# Redesigning a minibinder for a Populus protein

The target was the No apical meristem-associated C-terminal domain-containing protein from Populus.

Target sequence: MEAPSELVGGQAVQPSAAETKKAKRRQKMEDTQKQFKKLKADYAKLVKSEASSSEILDRLKNDLEKAREAKRLQEQNVEQQKLMINTLQQLLPFEMTDEG

Starting binder sequence: ERRRERLRKLEELNRKQDVILDQAESVLSKIQNLLSSPSPSSSSSSSSSSSSSRKKILIGYLKGFAAILAQYQIVQLEVEEVLEELEEEEEE

Predicted starting complex, target first:
């Protein structure tokens, strides 16, 4: 007797945490592409508006400095993660097991 | 162990960002040289197409600079993702 009960594996529609993170990552990438297009447009506008050499250079130096500062802040976060991992290593059981 | 692997990845991404920013600095130096180059066209009446050619070269460098910064931003997103993973695991 073959019941016509259906294959249920493919019908569940439950957004997982992983799918939510993937969607957020995709949105961030799209935002980055939008910022890139805006940046190109801003630079083209400087040339077309005949901005002075110092105006152009100041804008570029400022944009680069902002990127370098963001990197410095990111490096601080990484150092905090290193410190936290080192603290966890001090709490690992091998120290308790191996202290003869 | 997974935490140490993610830290290694963060260091690799950090070195990659250093290279990208050094590339941006190099392009900026080329732009500065272009903009500060004294034109031999102080000759009074050369209505020169060379000014238009320099404008095209400048636009090309500016596009390159923007592309390099965009590349930097993409790598920064990857760094943020790894940091998020580290923070989530530590909350357990």
């Amino acid at each position: 007797m073959e019941a016509p009960s259906e294959l249920v594996g493919g019908q569940a529609v439950q957004p997982s945490a992983a799918e939510t993170k993937k969607a957020k990552r995709r949105q961030k990438m799209e935002d980055t592409q939008k910022q890139f297009k805006k940046l190109k447009a801003d630079y083209a506008k400087l040339v077309k508006s005949e901005a002075s050499s110092s105006e152009i250079l100041d804008r570029l130096k400022n944009d680069l400095e902002k990127a370098r500062e963001a990197k410095r802040l990111q490096e601080q976060n990484v150092e905090q993660q290193k410190l936290m991992i080192n603290t966890l290593q001090q709490l690992l059981p091998f120290e308790m097991t191996d202290e003869g | 162990e997974r935490r140490r692997e993610r830290l290694r990845k963060l260091e690799e991404l950090n070195r990659k960002q250093d290279v990208i920013l050094d590339q941006a600095e190099s392009v900026l130096s080329k732009i500065q040289n272009l903009l500060s180059s004294p034109s031999p066209s102080s000759s009074s009446s050369s209505s020169s197409s060379s000014s238009s050619s320099r404008k095209k070269i400048l636009i090309g460098y500016l596009k390159g600079f923007a592309a390099i910064l965009a590349q930097y931003q993409i790598v920064q997103l990857e760094v943020e993702e790894v940091l998020e993973e580290l923070e989530e695991e530590e909350e357990e």

Every structure and effect described here was computed, not measured.

## L77N/E85D

On the binder's second helix, L77 rested against target K28, while E85 had no lasting partner. With L77N/E85D in place, the binder was predicted to outbind the starting design.

N77 kept the K28 contact and added a hydrogen bond to target T32, which a leucine side chain cannot make. D85 formed a salt bridge with target K21, and binder E80 formed another with target K28. Either substitution could have helped along this polar, lysine-rich stretch, and both were carried forward.

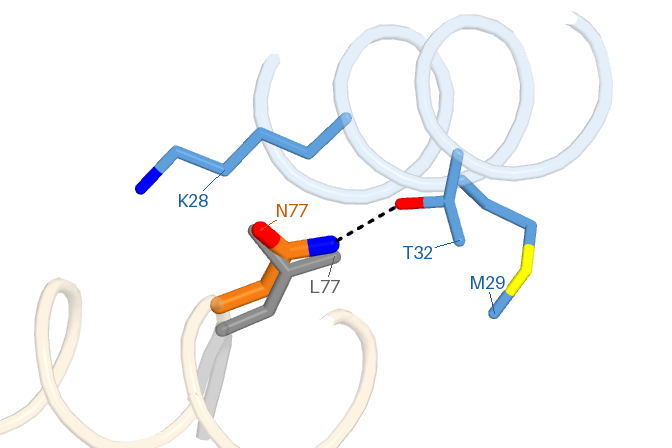
L77N beside target K28, M29 and T32, with the old side chain in gray, the new one in orange and target residues in blue. Throughout, dashed lines are the polar contacts of just the one model drawn; the description keeps to bonds found in a majority of the models.

## A66R

Binder A66, on the second helix, nestled among target F36, L39 and Y43. Per the model, A66R probably lowered affinity sharply, and it was dropped.

The variant could not be placed reliably on the target. A long, charged arginine likely did not fit a largely hydrophobic site that had held only a methyl group.

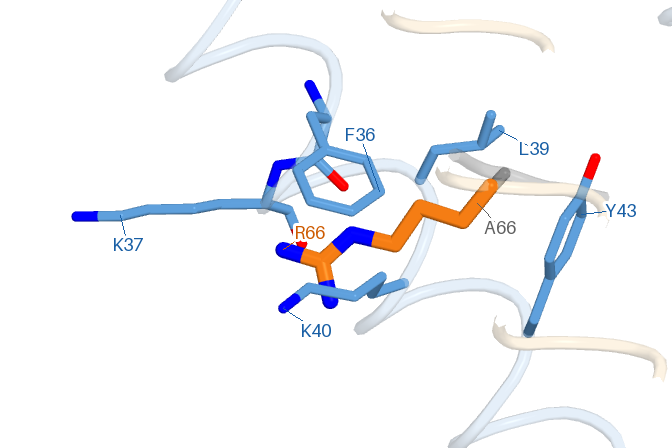
A66R laid onto the earlier design's pose, near target F36, L39, K40 and Y43.

## R3I/R4E

Early in the first helix, binder R3 leaned on target I85 and R4 grazed target Q89. For R3I/R4E, predicted binding held steady.

I3 still met I85, whereas E4 had no stable contact, suggesting that neither positive charge was essential. The best design so far kept both arginines.

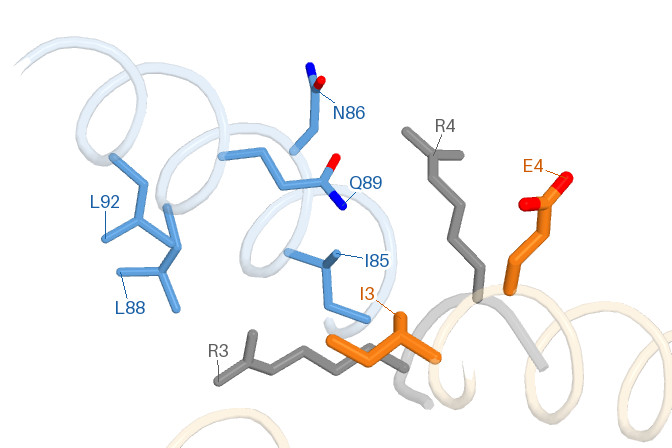
R3I/R4E near target I85, N86, L88, Q89 and L92.

## D22E

Binder D22, on the first helix, only brushed target R68. The binder carrying D22E matched the best design so far in modelled binding.

The longer acid found no lasting partner, consistent with a peripheral position, and was not kept.

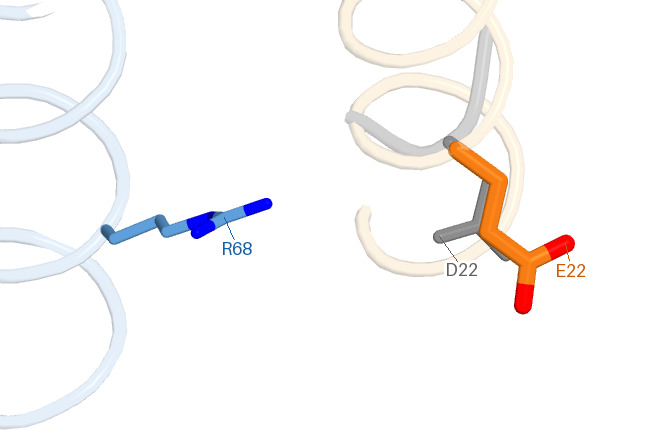
D22E beside target R68.

## L69P/L83I

On the second helix, binder L69 sat against target L39, and L83 lightly touched target Q74, N77, V78 and Q81. Predicted affinity for L69P/L83I fell steeply, and the pair was discarded.

No dependable bound arrangement emerged. Proline was the likelier cause, since it interrupts a helix's backbone hydrogen bonds, but neither substitution was tried alone.

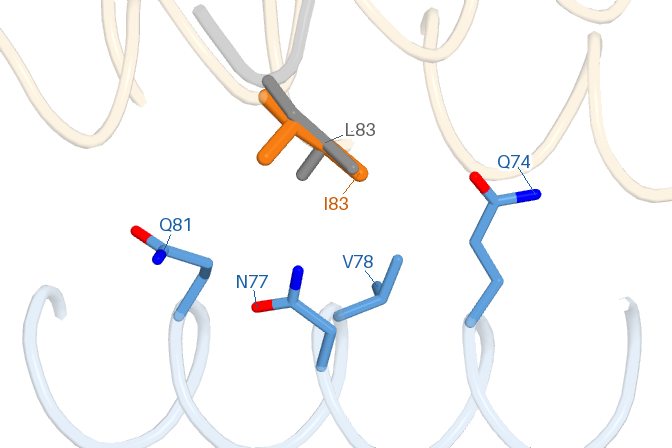
L83I laid onto the earlier design's pose, near target Q74, N77, V78 and Q81.

## I59N

Binder I59, early in the second helix, contacted target V47. With I59N in place, the binder was expected to bind about as well as the best design so far.

N59 still reached V47, and binder N14 gained a hydrogen bond to target E75. Position 59 apparently did not require a hydrophobic side chain, though I59 stayed.

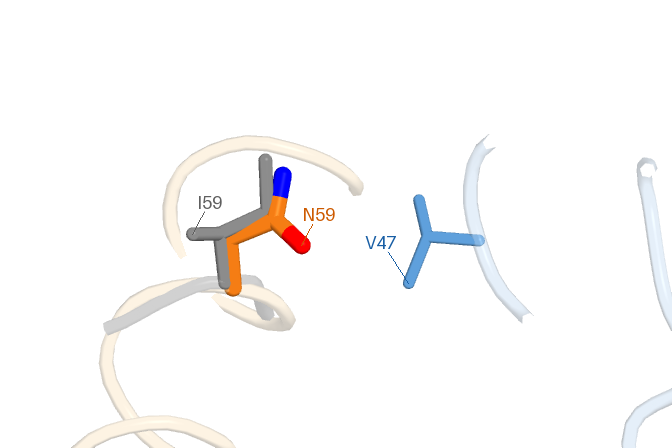
I59N beside target V47.

## D18W/F65N

On the first helix, binder D18 formed a salt bridge with target K71, close to the like charge of target E75. On the second, F65 lay against target Y43 and L60. The model suggested that D18W/F65N greatly weakened binding, so neither was kept.

W18 lay along K71 and E75 and hydrogen-bonded to the latter, but the salt bridge was gone. N65 hydrogen-bonded to Y43 and lost L60. Binder L10 and K55 also lost their packing against target V47 and V78, L10 with V78 and K55 with V47. Removing a large hydrophobic ring plausibly hurt, although the bulky tryptophan may have shared the blame.

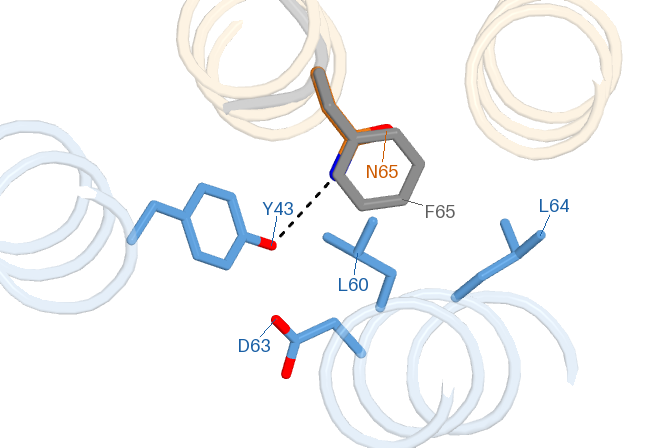
F65N among target Y43, L60, D63 and L64.

## K63E

Binder K63, on the second helix, skimmed target F36 and K40. For K63E, computed binding was essentially unchanged.

E63 touched the same residues just as lightly, and binder N14 gained a hydrogen bond to target E75. Reversing the charge produced no salt bridge with K40, perhaps explaining the flat result. K63 was retained.

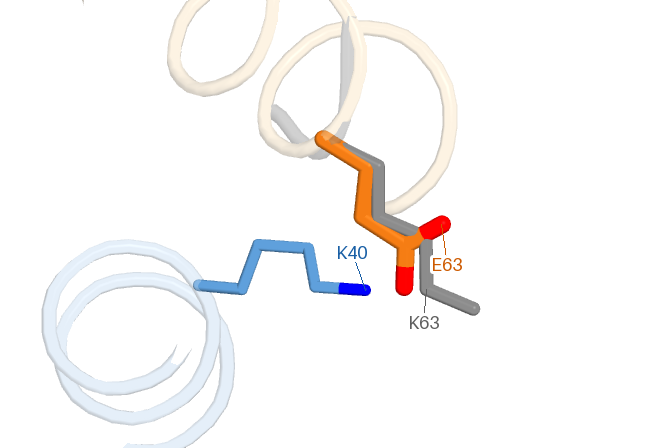
K63E beside target K40.

## N14S

Binder N14, on the first helix, hydrogen-bonded to target K71. The binder carrying N14S was predicted to bind on a par with the best design so far.

Serine's hydroxyl preserved that bond, so a smaller polar group seemed sufficient. Elsewhere, binder E11 met target K82, and binder E84 lost a salt bridge with target K28. The substitution was set aside.

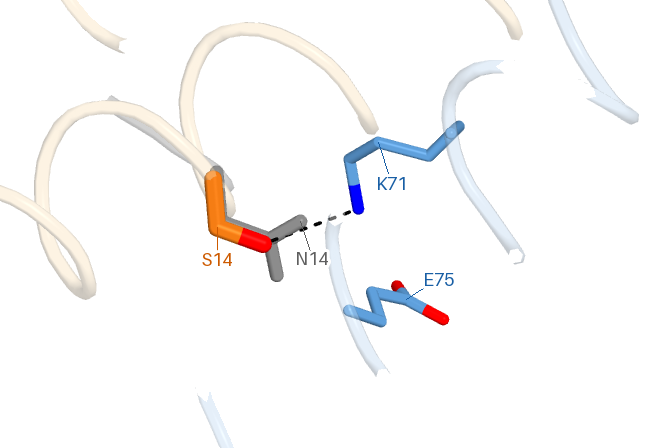
N14S near target K71 and E75.

## Q76H/E81F

On the second helix, binder Q76 hydrogen-bonded to target Q74, and E81 formed a salt bridge with target R25. Predicted affinity for Q76H/E81F went up, making it the best design so far.

H76 settled against target A70 and Q74, with hydrogen bonding to Q74 that now also involved backbone. F81 lay across target R25, K28 and M29, with a backbone hydrogen bond to R25. Binder N77 also reached M29. Binder E84 and D85 took over the pairing with R25, as E84 gave up target K24 and K28.

Arginine and lysine have long hydrocarbon stems, which, together with methionine, can cradle an aromatic ring. The added packing probably helped, though the two substitutions' shares could not be separated.

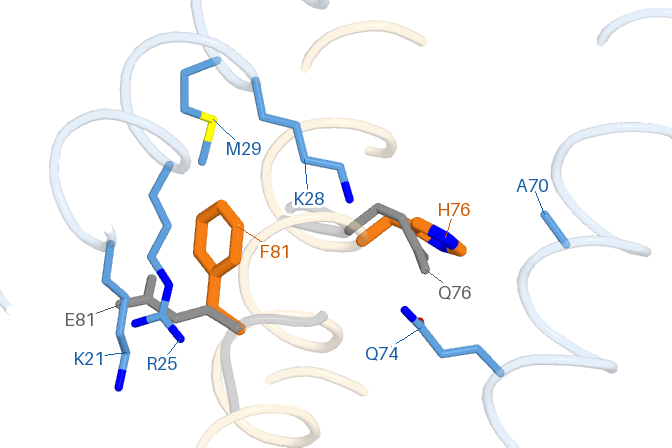
Q76H/E81F with target R25, K28, M29, A70 and Q74.

## E1S

E1, at the binder's N-terminal tip, had no stable contact with the target. With E1S in place, the binder appeared in the prediction to outbind the best design so far, and the substitution was carried forward.

S1 only grazed target T97, while binder E90 gained a hydrogen bond to target Q81. Removing a negative charge near the target's acidic tail may have eased repulsion, but the contacts did not clearly explain the gain.

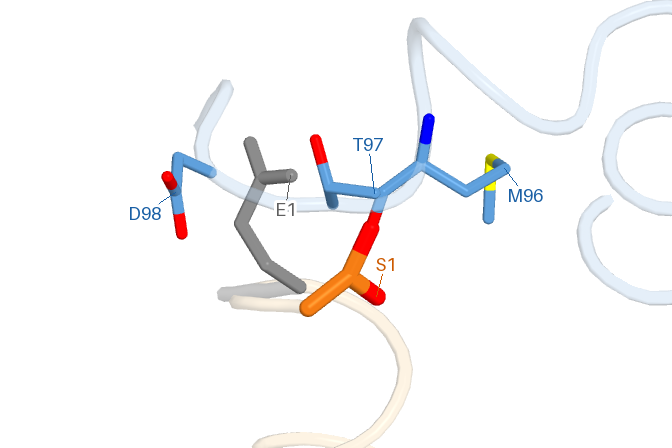
E1S near target M96, T97 and D98.

## F65L/I74P

On the second helix, binder F65 contacted target Y43 and L60, and I74 contacted target M29. Per the model, F65L/I74P probably caused a large loss of affinity, and it was rejected.

L65 kept only L60, and P74 had no lasting partner. Contacts shifted widely: target F36 met binder Y72 and Q73 instead of A66, while binder L35 lost target I56 and binder L58 lost target V47. Proline may have distorted the helix, but losing the aromatic ring could also have mattered.

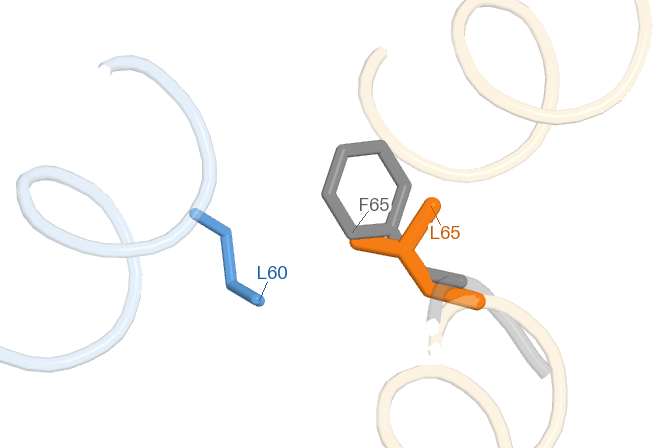
F65L beside target L60, with the old binder laid onto the new pose.

## A70Y/L83R

Also on the second helix, binder A70 touched target F36, and L83 rested against target N77, V78 and Q81. For A70Y/L83R, expected binding stayed level, and neither substitution was adopted.

Both new residues kept those partners, with Y70 also reaching target T32 and R83 hydrogen-bonding to Q81. However, binder L7, L10 and A66 lost target I85, V78 and K40, respectively, possibly offsetting the gains.

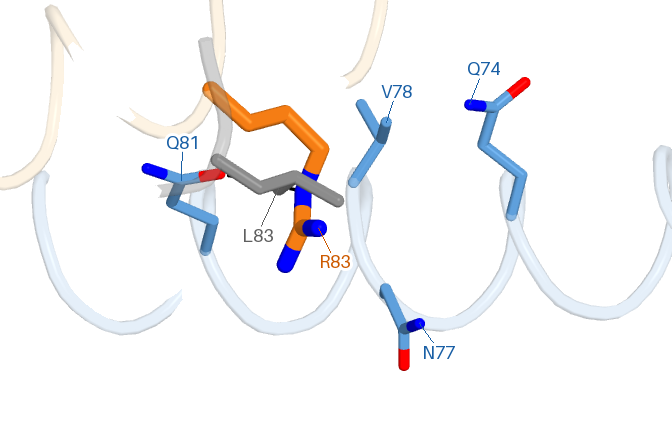
L83R among target Q74, N77, V78 and Q81.

## N14Q/S42R

Binder N14 hydrogen-bonded to target K71, while S42, in the loop between the helices, had no regular target contact. The binder carrying N14Q/S42R equalled the best design so far in predicted binding and was not pursued.

Q14 traded the hydrogen bond for packing against target V78, R42 found no partner, and binder E90 lost its bond to target Q81. The bond from position 14 to K71 therefore seemed replaceable.

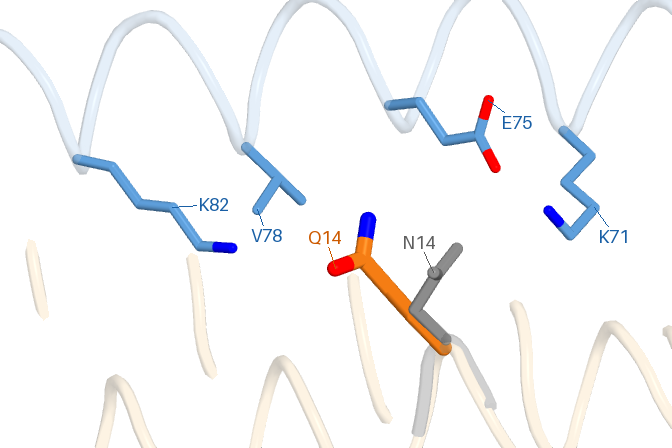
N14Q near target K71, E75, V78 and K82.

## D18T/A70Y

Binder D18 paired with target K71 near target E75, and binder A70 touched target F36. Predicted affinity for D18T/A70Y stayed about the same, so both original residues remained.

T18 merely brushed K71, Y70 spread across target T32, Q33 and F36, and binder A66 lost target K40. The D18 salt bridge may have been worth little beside a repelling glutamate, or the tyrosine may have compensated for its loss.

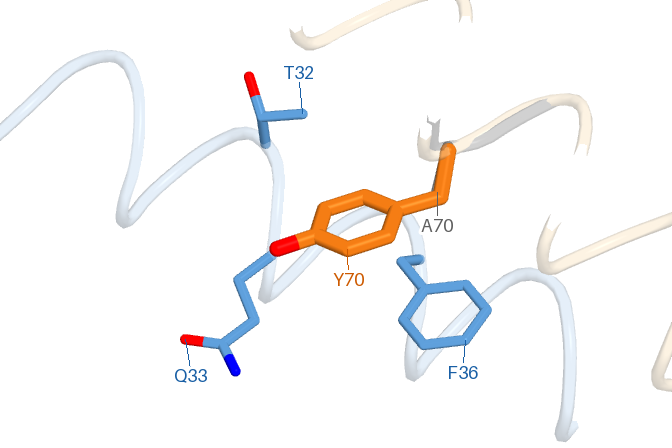
A70Y beside target T32, Q33 and F36.

## V79I/L83R

On the second helix, binder V79 contacted target Q74, and L83 contacted target N77, V78 and Q81. With V79I/L83R in place, modelled binding matched the best design so far, and the pair was left out.

I79 kept Q74, R83 again hydrogen-bonded to Q81, and binder E90 reached target I85. Perhaps balancing this, binder L7 and L10 lost target I85 and V78, and binder Q17 lost its hydrogen bond to target Q74.

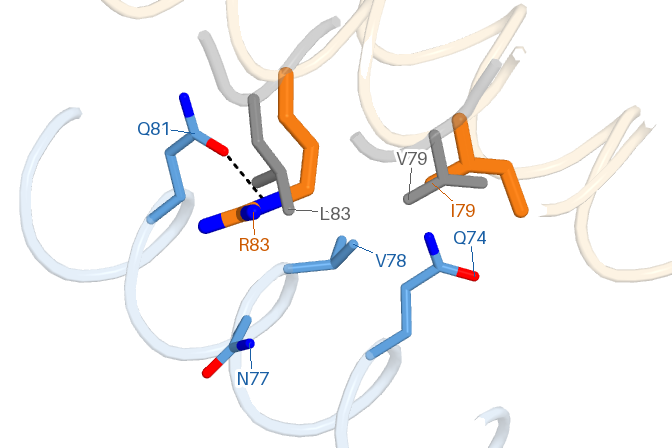
V79I/L83R with target Q74, N77, V78 and Q81.

## L83R

Here binder L83, lying against target N77, V78 and Q81, was replaced on its own. Per the model, L83R probably did not alter affinity, and leucine stayed.

Arginine preserved the packing and hydrogen-bonded to Q81, but binder E90 lost its own bond to Q81 and its contact with target M84. As in both paired variants, new bonds seemed to be offset by losses elsewhere.

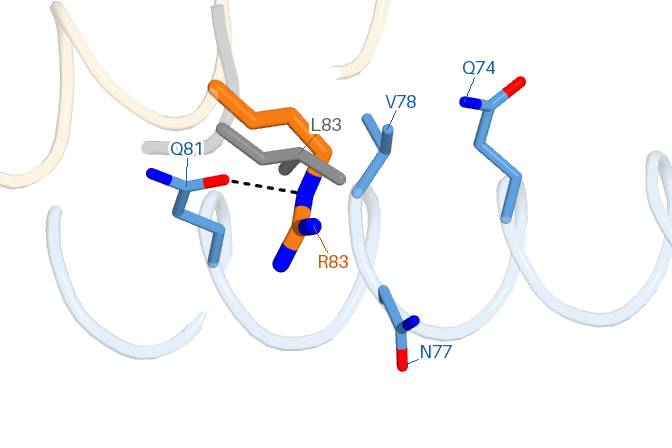
L83R beside target Q74, N77, V78 and Q81.

## E1S/Q76H/L77N/E81F/E85D

The best design overall combined these substitutions and was predicted to bind far better than the starting design.

Final binder sequence: SRRRERLRKLEELNRKQDVILDQAESVLSKIQNLLSSPSPSSSSSSSSSSSSSRKKILIGYLKGFAAILAQYQIVHNEVEFVLEDLEEEEEE

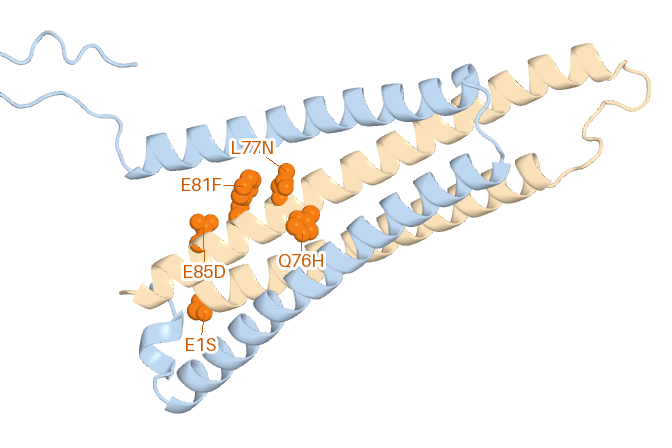
The final complex, with the target in pale blue, the binder in pale orange and the side chains that differ from the start as orange spheres.

## What this target wants from a binder

The predictions favored keeping a long hydrophobic seam. Binder L28, I31, L35, L62 and F65 covered the region around target Y43, L57 and L60, while small A66 fitted beside target F36 and L39. An aromatic ring looked safest at position 65, although it was only ever replaced alongside another substitution.

Around target K21 to T32, the predictions favored mixed chemistry: a hydrogen-bonding side chain at binder position 77, an aromatic at 81, and acids at 84 and 85 to meet the target's positive charges. Histidine at 76 fitted against target Q74. The substitutions at 76, 77, 81 and 85 were supported only as pairs, whereas serine at position 1 improved predicted binding alone.

Binder positions 3, 4, 14, 22, 42, 59, 63, 70 and 79 tolerated the substitutions tried without predicted benefit, as did arginine at 83, so extra contacts were no guarantee of progress. The predictions argued against a bulky, charged residue at 66 and, less directly, against losing F65 or putting proline in the second helix.